The target was an HPt domain-containing protein from Chitinophaga.

Target sequence: MSDALYQPRFEFDTRLDSSLYLTYEQNECYALVVFENYVASIQLKLAELEDAVSDKDVSKIDLLAHAHISTYNYVGLSHIAEIMREIRHRVNTYDWDHVKHLTEQARVQTEDASPIISQELERLQLFIKNNQL

Starting nanobody, numbered sequentially along the chain: QVQLVESGGGLVQAGGSLRLSCAASGSLITVGSMGWYRQAPGKQRELVAAISNRDYTSYADSVKGRFTISRDNAKNTVYLQMNSLKPGDTAVYYCNLFQIENDEPLHYWGQGTQVTVSS

Predicted starting complex, target first:
Amino acid sequence: MSDALYQPRFEFDTRLDSSLYLTYEQNECYALVVFENYVASIQLKLAELEDAVSDKDVSKIDLLAHAHISTYNYVGLSHIAEIMREIRHRVNTYDWDHVKHLTEQARVQTEDASPIISQELERLQLFIKNNQL
Amino acid sequence: QVQLVESGGGLVQAGGSLRLSCAASGSLITVGSMGWYRQAPGKQRELVAAISNRDYTSYADSVKGRFTISRDNAKNTVYLQMNSLKPGDTAVYYCNLFQIENDEPLHYWGQGTQVTVSS
């Protein structure tokens, strides 16, 4: 009975961890908000982390990397979220060589993911537009 | 703090109409997505209608063509126009605001308004 009332119909790209669709309450409009926020903010957020790493500001690195875990996970980039977790671990032991390396790795992987995320945002926009009354 | 207040529920005969309103305070409705959910006794809450931050709309199949979601940004209010109501539409209707705050997706909910459709 309830299956005829609502079904999630958008299929996320398989390169993304699609388990996050459940956190959107199976609502494509909510997914749109999440992907738009990511695209609008990720470059500034990553630059802030890079600046904090350059300054060796332990508490700021820890705070920013913690917040970035959620940012990456909610668009399905769980492998980059794991880099953020490792940055937190290494900064708390003052392992600056690994913190710098992991931060550079996060930048590279964020840039590699950019076309995937941009395409997914465009696909979401078209899906929602095409399914309006 | 974000607050959502629903109004406009009530008792109506099948085939009738109701308009639900959800007034938001503590946040602008344009920062995220707004939605209407409903929960009938003994059933899980279900999405009825949503409107994105770009005014794209989405509807449950059971209400398409009968229900319309809209918003008035000047009044910071979202509406659900419900036409051709059926007894199966009887439920508590909840307004929802979904937005990103401090990198976390957050839901805000109203207290709900009862809609009862009699045959």

All structures and binding effects here are computed estimates that only experiments could confirm.

Trial 1 made the CDR2 mutation T57->I, which according to the structural model left binding about the same. The binder's T57 had only grazed target I128 and Q132. The larger, nonpolar isoleucine packed against Q132, and binder K64 no longer sat near the like charge of target R9, but neither change brought a clear benefit. The starting sequence remained the working design.

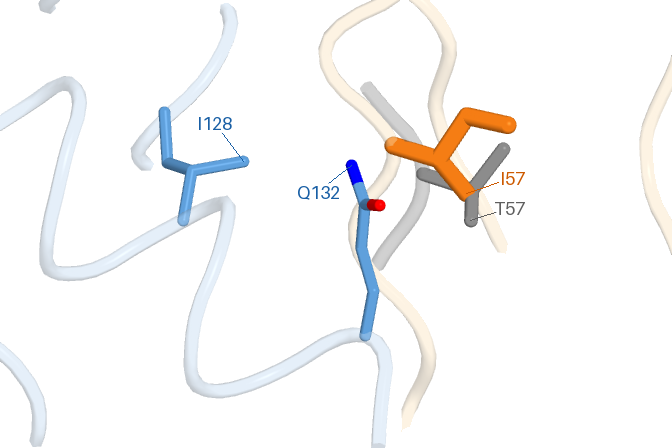
T57->I beside target I128 and Q132, with the old side chain in gray, the new one in orange and target residues in blue. Here and below, any dashes link polar atoms that lie close in one sampled model; the description keeps to bonds found in a majority of the models.

Trial 2, G35->D + Y59->M, was classified by the prediction as affinity-reducing. Binder G35 in CDR1 had lightly touched target Y30, and binder Y59 in CDR2 had brushed target R9. The variant could not be placed reliably on the target. A carboxylate may have been hard to fit where glycine had no side chain, though the methionine could also have been responsible. Both were dropped.

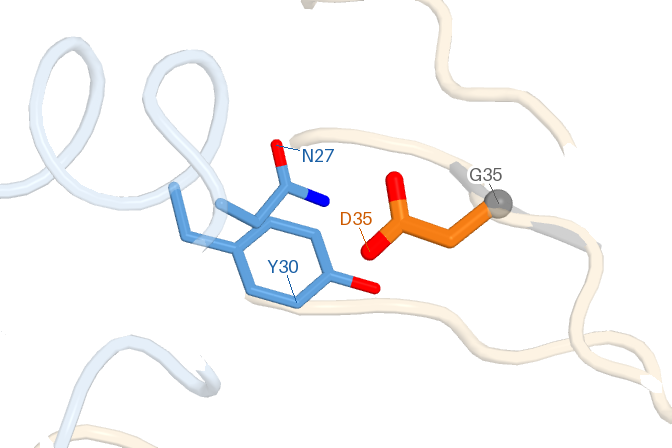
G35->D near target N27 and Y30, with the variant laid onto the earlier pose.

Trial 3 tested T57->I + P105->L, and next to the working design this variant was predicted to bind better. Binder I57 packed on target Q132 and hydrogen-bonded to it through its backbone. In CDR3, leucine kept proline's packing on target Y74 and added a backbone hydrogen bond to it, plausibly because leucine has the amide hydrogen that proline lacks. Since T57->I alone had been neutral, the gain probably came from L105 or the combination. Both entered the working design.

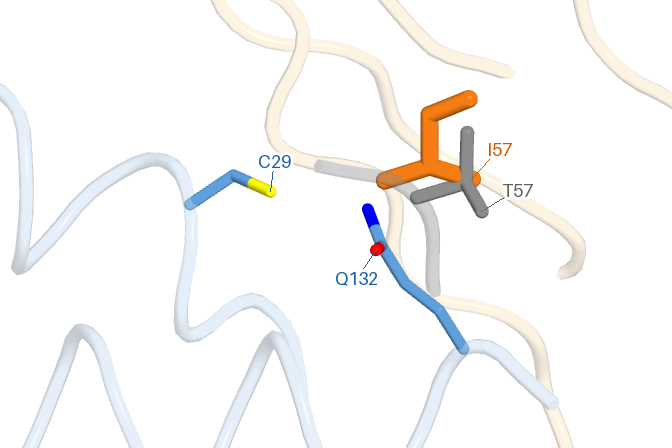
T57->I with target C29 and Q132.

In trial 4, F98->Y + L105->N was computed to be strongly unfavorable, and no dependable pose emerged. These CDR3 positions had made largely nonpolar contacts, F98 with target Y30, V33 and V34, and L105 with target Y74. Both replacements added polar groups, which are costly to bury without partners, but their effects could not be separated. Neither was kept.

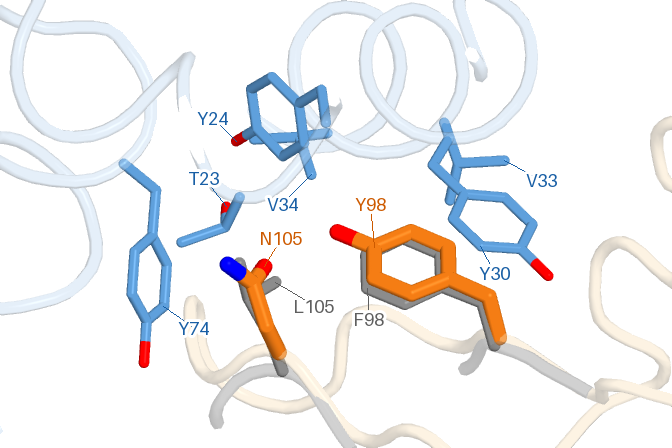
F98->Y + L105->N laid onto the earlier pose, near target Y24, Y30, V33, V34 and Y74.

Trial 5 introduced Y56->H + L105->M, which the model indicated would greatly decrease binding. The binder's CDR2 Y56 had rested on target L32, Q125 and I128, a surface that the smaller, more polar histidine might cover poorly. Methionine kept position 105 nonpolar but lacked leucine's branched shape. With the variant's placement uncertain, either could have been the cause, and the pair was discarded.

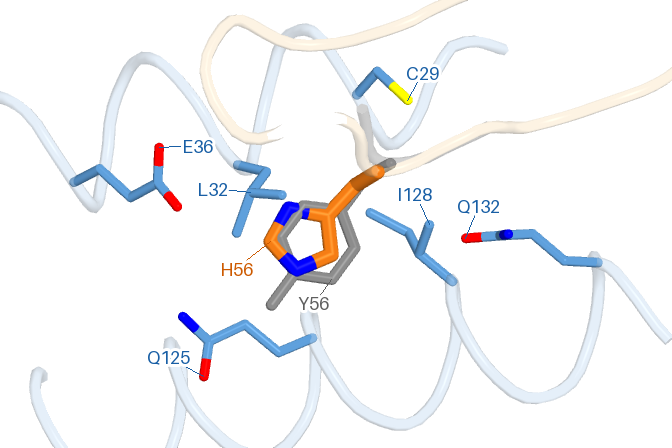
Y56->H among target L32, Q125, I128 and their neighbors.

Trial 6, the single CDR2 mutation S52->T, was predicted to be affinity-enhancing. Serine had scarcely reached target C29 in the working design, whereas threonine packed against it. The added methyl group probably filled a small gap while preserving the hydroxyl. Binder S33 lost its packing on target Y30, but the net effect carried T52 into the working design.

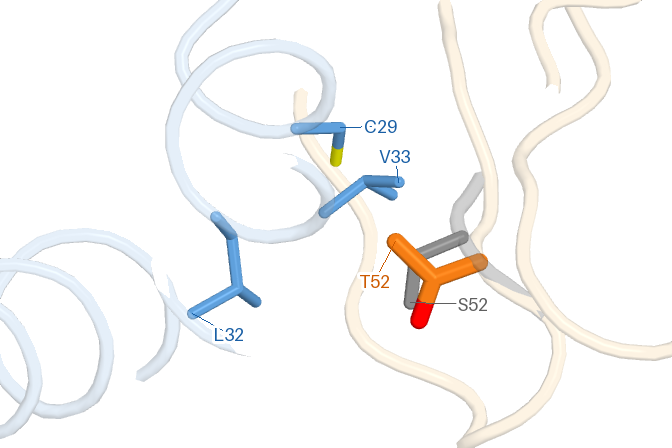
S52->T beside target C29, L32 and V33.

Trial 7 combined D103->S + L105->E in CDR3 and was expected to bind far worse than the working design. Binder D103 had formed a salt bridge with target K45 and packed on A67, while binder L105 had lain against target V34 and Y74. Serine removed a complementary charge, and glutamate put a charge where the contacts had been hydrophobic. No convincing pose was found to distinguish these explanations, and neither mutation was retained.

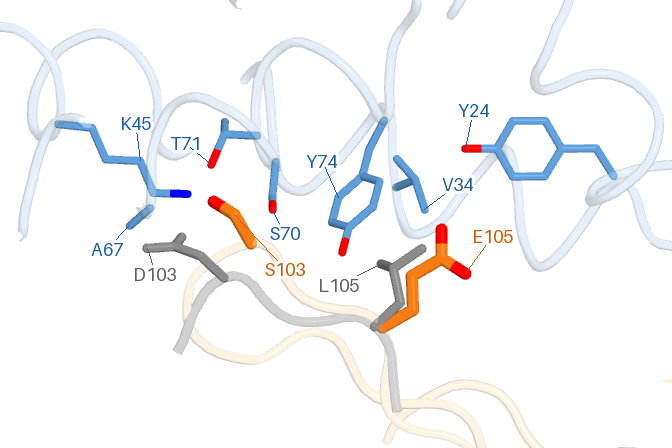
D103->S + L105->E laid onto the earlier pose, near target V34, K45, A67 and Y74.

In trial 8, S33->A + I100->V had essentially no computed effect on binding. In CDR1, alanine packed on target Y30, which serine had only skimmed. In CDR3, the shorter valine kept isoleucine's contacts with target V34 and N37 but lost target V33. Small gains and losses may have cancelled, and the working design stayed as it was.

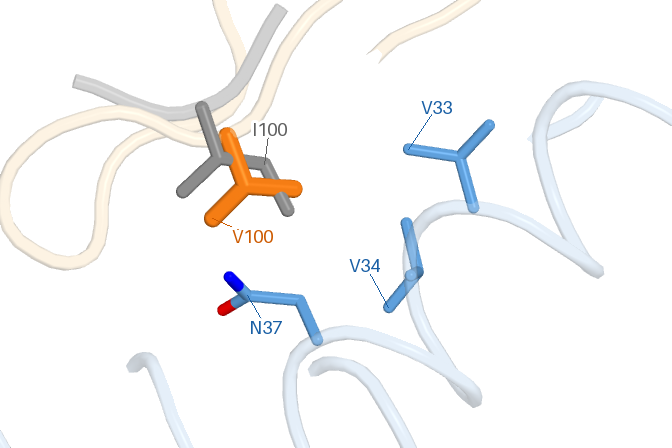
I100->V against target V33, V34 and N37.

Trial 9 paired G32->N + I100->V, and the model showed increased binding. Binder V100 again kept target V34 and N37 while giving up V33. The new CDR1 asparagine, like the glycine before it, hardly touched target V33. However, binder V31 now packed on that valine and binder S33 regained target Y30, although binder L105 lost target V34. N32 may have helped indirectly by shaping CDR1, but it was not tested alone. Both mutations were carried forward.

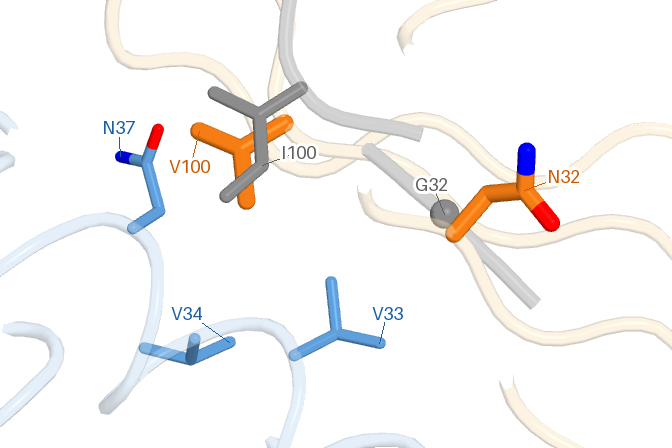
G32->N + I100->V with target V33, V34 and N37.

For trial 10, S33->F + N96->V, the predicted class was affinity-reducing. Phenylalanine in CDR1 kept serine's packing on target C29 and Y30 and also reached target V33. Valine at the base of CDR3 could not reproduce the hydrogen bond from N96 to target Y30 and made no lasting contact. The binder's framework Y37 also lost its packing on Y30 and its hydrogen bond to target N27. The added bulk apparently did not make up for these losses, and the pair was set aside.

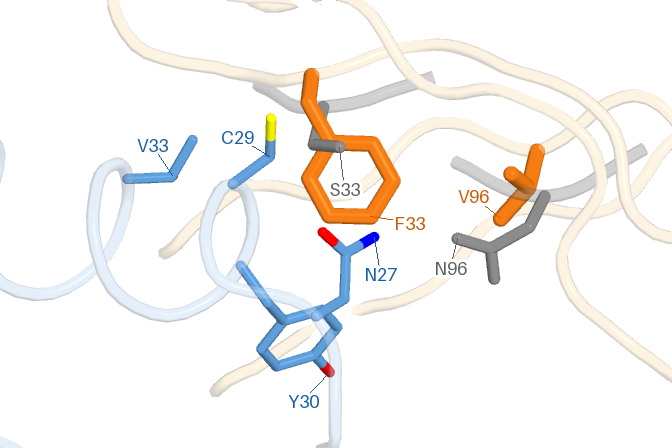
S33->F + N96->V around target N27, C29, Y30 and V33.

Trial 11 tested S58->Q + D103->G, predicted to bind about as well as the working design. In CDR2, S58 had hydrogen-bonded to target R9 and E28. The longer glutamine kept E28, packed on target N27 and reached the backbone of E28 and C29, while the binder's contacts with R9 fell away. Glycine at 103 gave up the salt bridge to target K45, the packing on A67 and a hydrogen bond to T71. A gain at one site may have masked a loss at the other. Neither was adopted here.

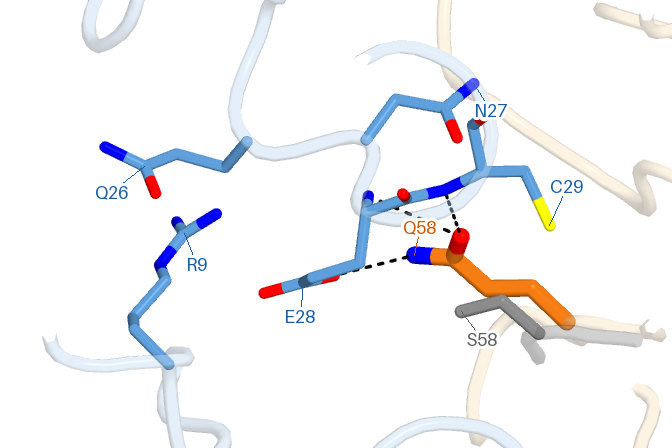
S58->Q with target R9, Q26, N27, E28 and C29.

In trial 12, N32->S + F98->Y was strongly unfavorable in the model. Binder S32 made no persistent contact, but N32 had made little to begin with. Binder Y98 held only target Y30, losing the V33 and V34 contacts of phenylalanine, and binder Y37 lost both its hydrogen bond and its packing with Y30. Together with trial 4, this suggested that a hydroxyl fitted poorly at 98, although neither trial isolated it. Both mutations were rejected.

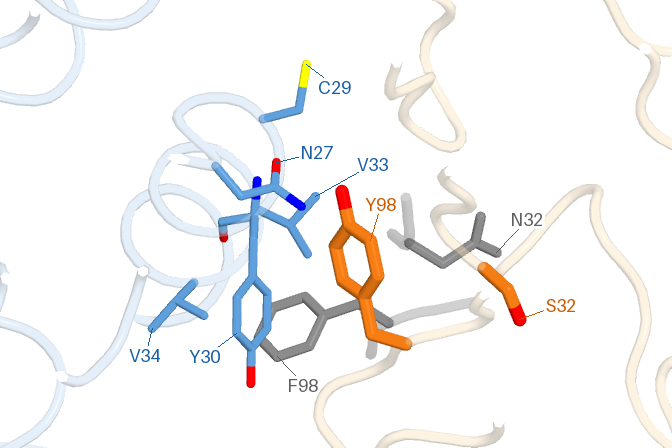
N32->S + F98->Y near target Y30, V33 and V34.

Trial 13 made V31->L + S58->Q, which according to the model increased binding. In CDR1, the longer leucine traded valine's contact with target V33 for packing on target E36 and N37. Binder Q58 hydrogen-bonded to target E28 and to the backbone of Q26, E28 and C29, again at the expense of contacts with R9. Its long amide side chain seemed well suited to this stretch of main chain, though the credit could not be divided between the mutations. Both joined the working design.

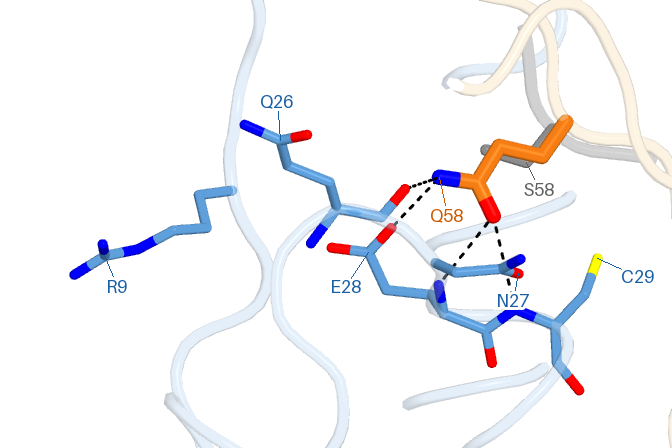
S58->Q beside target R9 and the stretch from Q26 to C29.

Trial 14, H107->D in CDR3, was predicted to be strongly affinity-reducing. Histidine had packed on target Y30. With aspartate the binder adopted a different pose, in which D107 packed on target N37, hydrogen-bonded to S41 and formed a salt bridge with K45. These new contacts evidently did not compensate for leaving the earlier arrangement, which the ring against Y30 had probably helped to hold. H107 was retained.

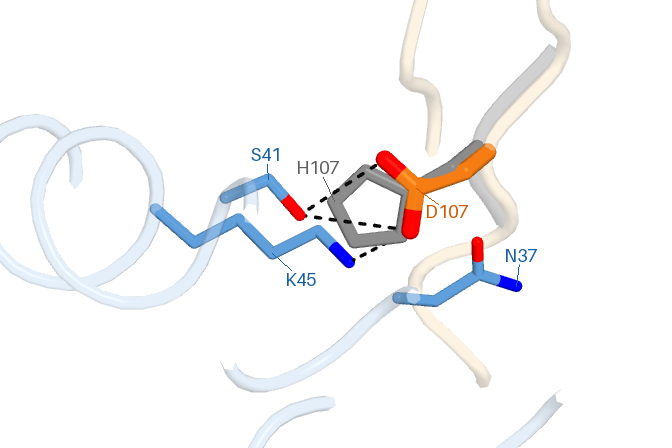
H107->D with target N37, S41 and K45, the old binder laid onto the new pose.

Trial 15 tested S33->N + H107->N, with binding predicted to be much worse than for the working design. Binder N33 packed on target V33 instead of Y30, and binder N107 only grazed Y30. Binder Y37 lost its hydrogen bond to that tyrosine, and binder L31 came off target E36 and N37. Despite some new packing elsewhere, the looser hold on Y30 was a likely cause, and neither mutation was kept.

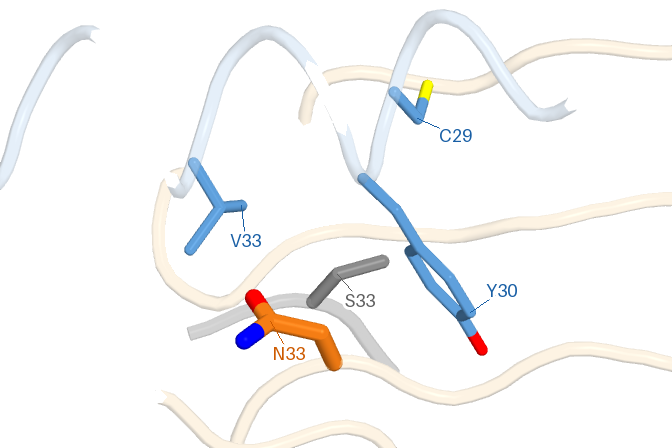
S33->N near target C29, Y30 and V33.

In trial 16, F98->G was computed to be highly unfavorable. Removing the ring abolished this position's packing on target V33 and V34 and left only a faint contact with Y30. The hydrogen bond from binder Y37 to target Y30 also disappeared. As a single mutation, this gave direct support to F98 as a hydrophobic anchor, and the phenylalanine stayed.

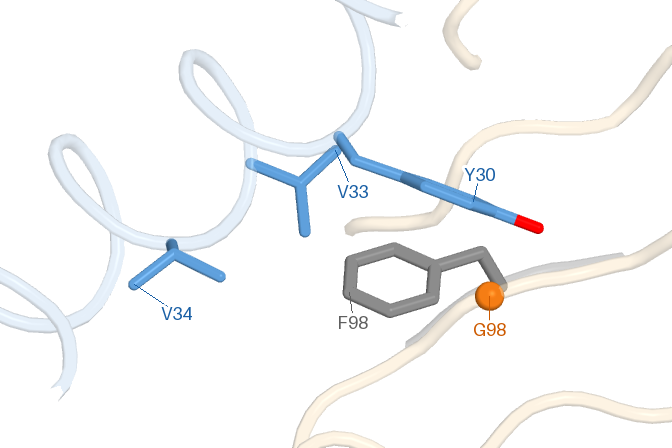
F98->G facing target Y30, V33 and V34.

Trial 17 introduced D103->S + H107->D, which sharply decreased modelled binding. The pose shifted, with binder D107 leaving target Y30 for N37, S41 and K45, as in trial 14. Binder S103 packed on and hydrogen-bonded to target H66 in place of K45, A67 and T71. Because H107->D alone had caused a large drop, the result said little about serine. The pair was dropped.

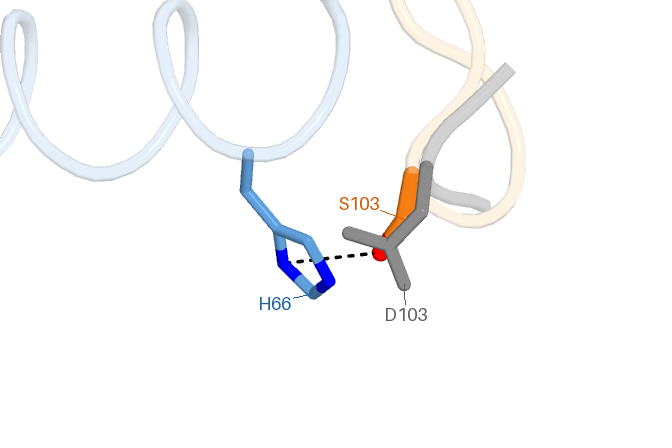
D103->S beside target H66, with the old binder laid onto the new pose.

Trial 18, I57->W + D103->R, was classed in the prediction as strongly affinity-reducing. Tryptophan packed on target Q132 as isoleucine had, finding no new partner. Arginine kept target A67 but lost the K45 salt bridge and the T71 hydrogen bond, and binder L31 lost target N37. Since glycine at 103 had been tolerated alongside S58->Q, arginine's bulk or positive charge near K45 may have mattered more than the missing bridge, though tryptophan could also have contributed. Neither was kept.

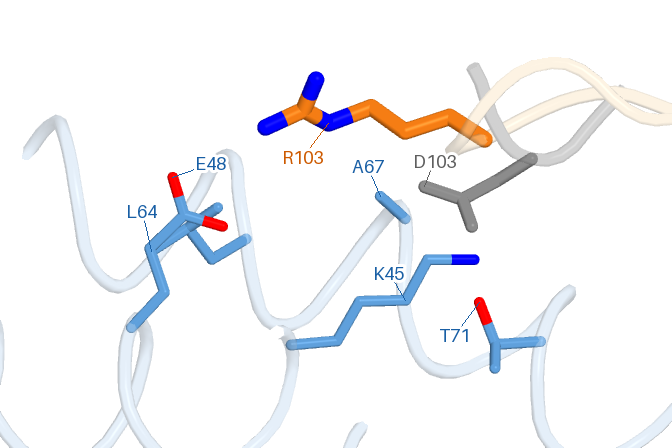
D103->R with target K45, A67, T71 and nearby residues.

The best design was the working design from trial 13, carrying V31->L + G32->N + S52->T + T57->I + S58->Q + I100->V + P105->L. It was predicted to bind far better than the starting nanobody, with a confidently modelled interface.

Final sequence: QVQLVESGGGLVQAGGSLRLSCAASGSLITLNSMGWYRQAPGKQRELVAAITNRDYIQYADSVKGRFTISRDNAKNTVYLQMNSLKPGDTAVYYCNLFQVENDELLHYWGQGTQVTVSS

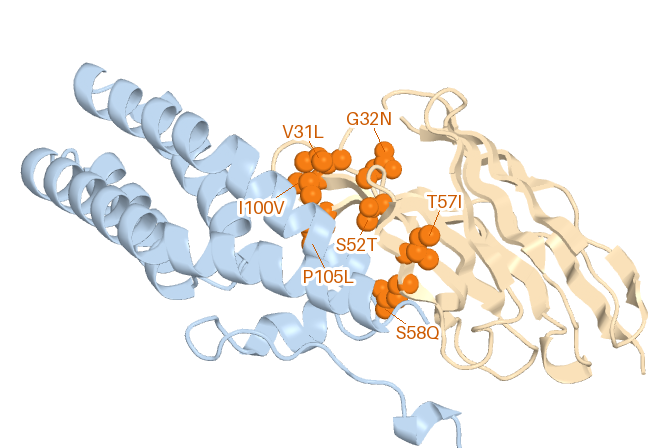
The final complex, with the target in pale blue, the binder in pale orange and the side chains that differ from the start as orange spheres.

Overall, the predictions favored a binder built around target Y30 and the neighboring V33 and V34. On the binder, that meant phenylalanine at 98, the histidine ring at 107, hydrogen bonds to Y30 from Y37 and N96, and a small residue at 33. The evidence was clearest for F98 and H107, each of which was replaced alone.

Around this core, the predictions favored modest gains in fit. Binder T52 packed on target C29, L31 on E36 and N37, V100 on V34 and N37, I57 on Q132, and L105 on Y74, while the aromatic Y56 covered target L32 and I128. The binder's polar groups had matching partners: Q58 with the target backbone around E28, R54 with target E36, and D103 with target K45, although that last bridge appeared dispensable in one combination. Of the adopted mutations, only S52->T improved predicted binding when tested alone.

The predictions argued most directly against removing the ring at binder position 98 or putting aspartate at 107. With less certainty, because they came in pairs, they also disfavored tyrosine at 98, polar or charged residues at 105, histidine at 56 and arginine at 103. New contacts elsewhere did not rescue predicted binding in variants whose hold on target Y30 had substantially weakened.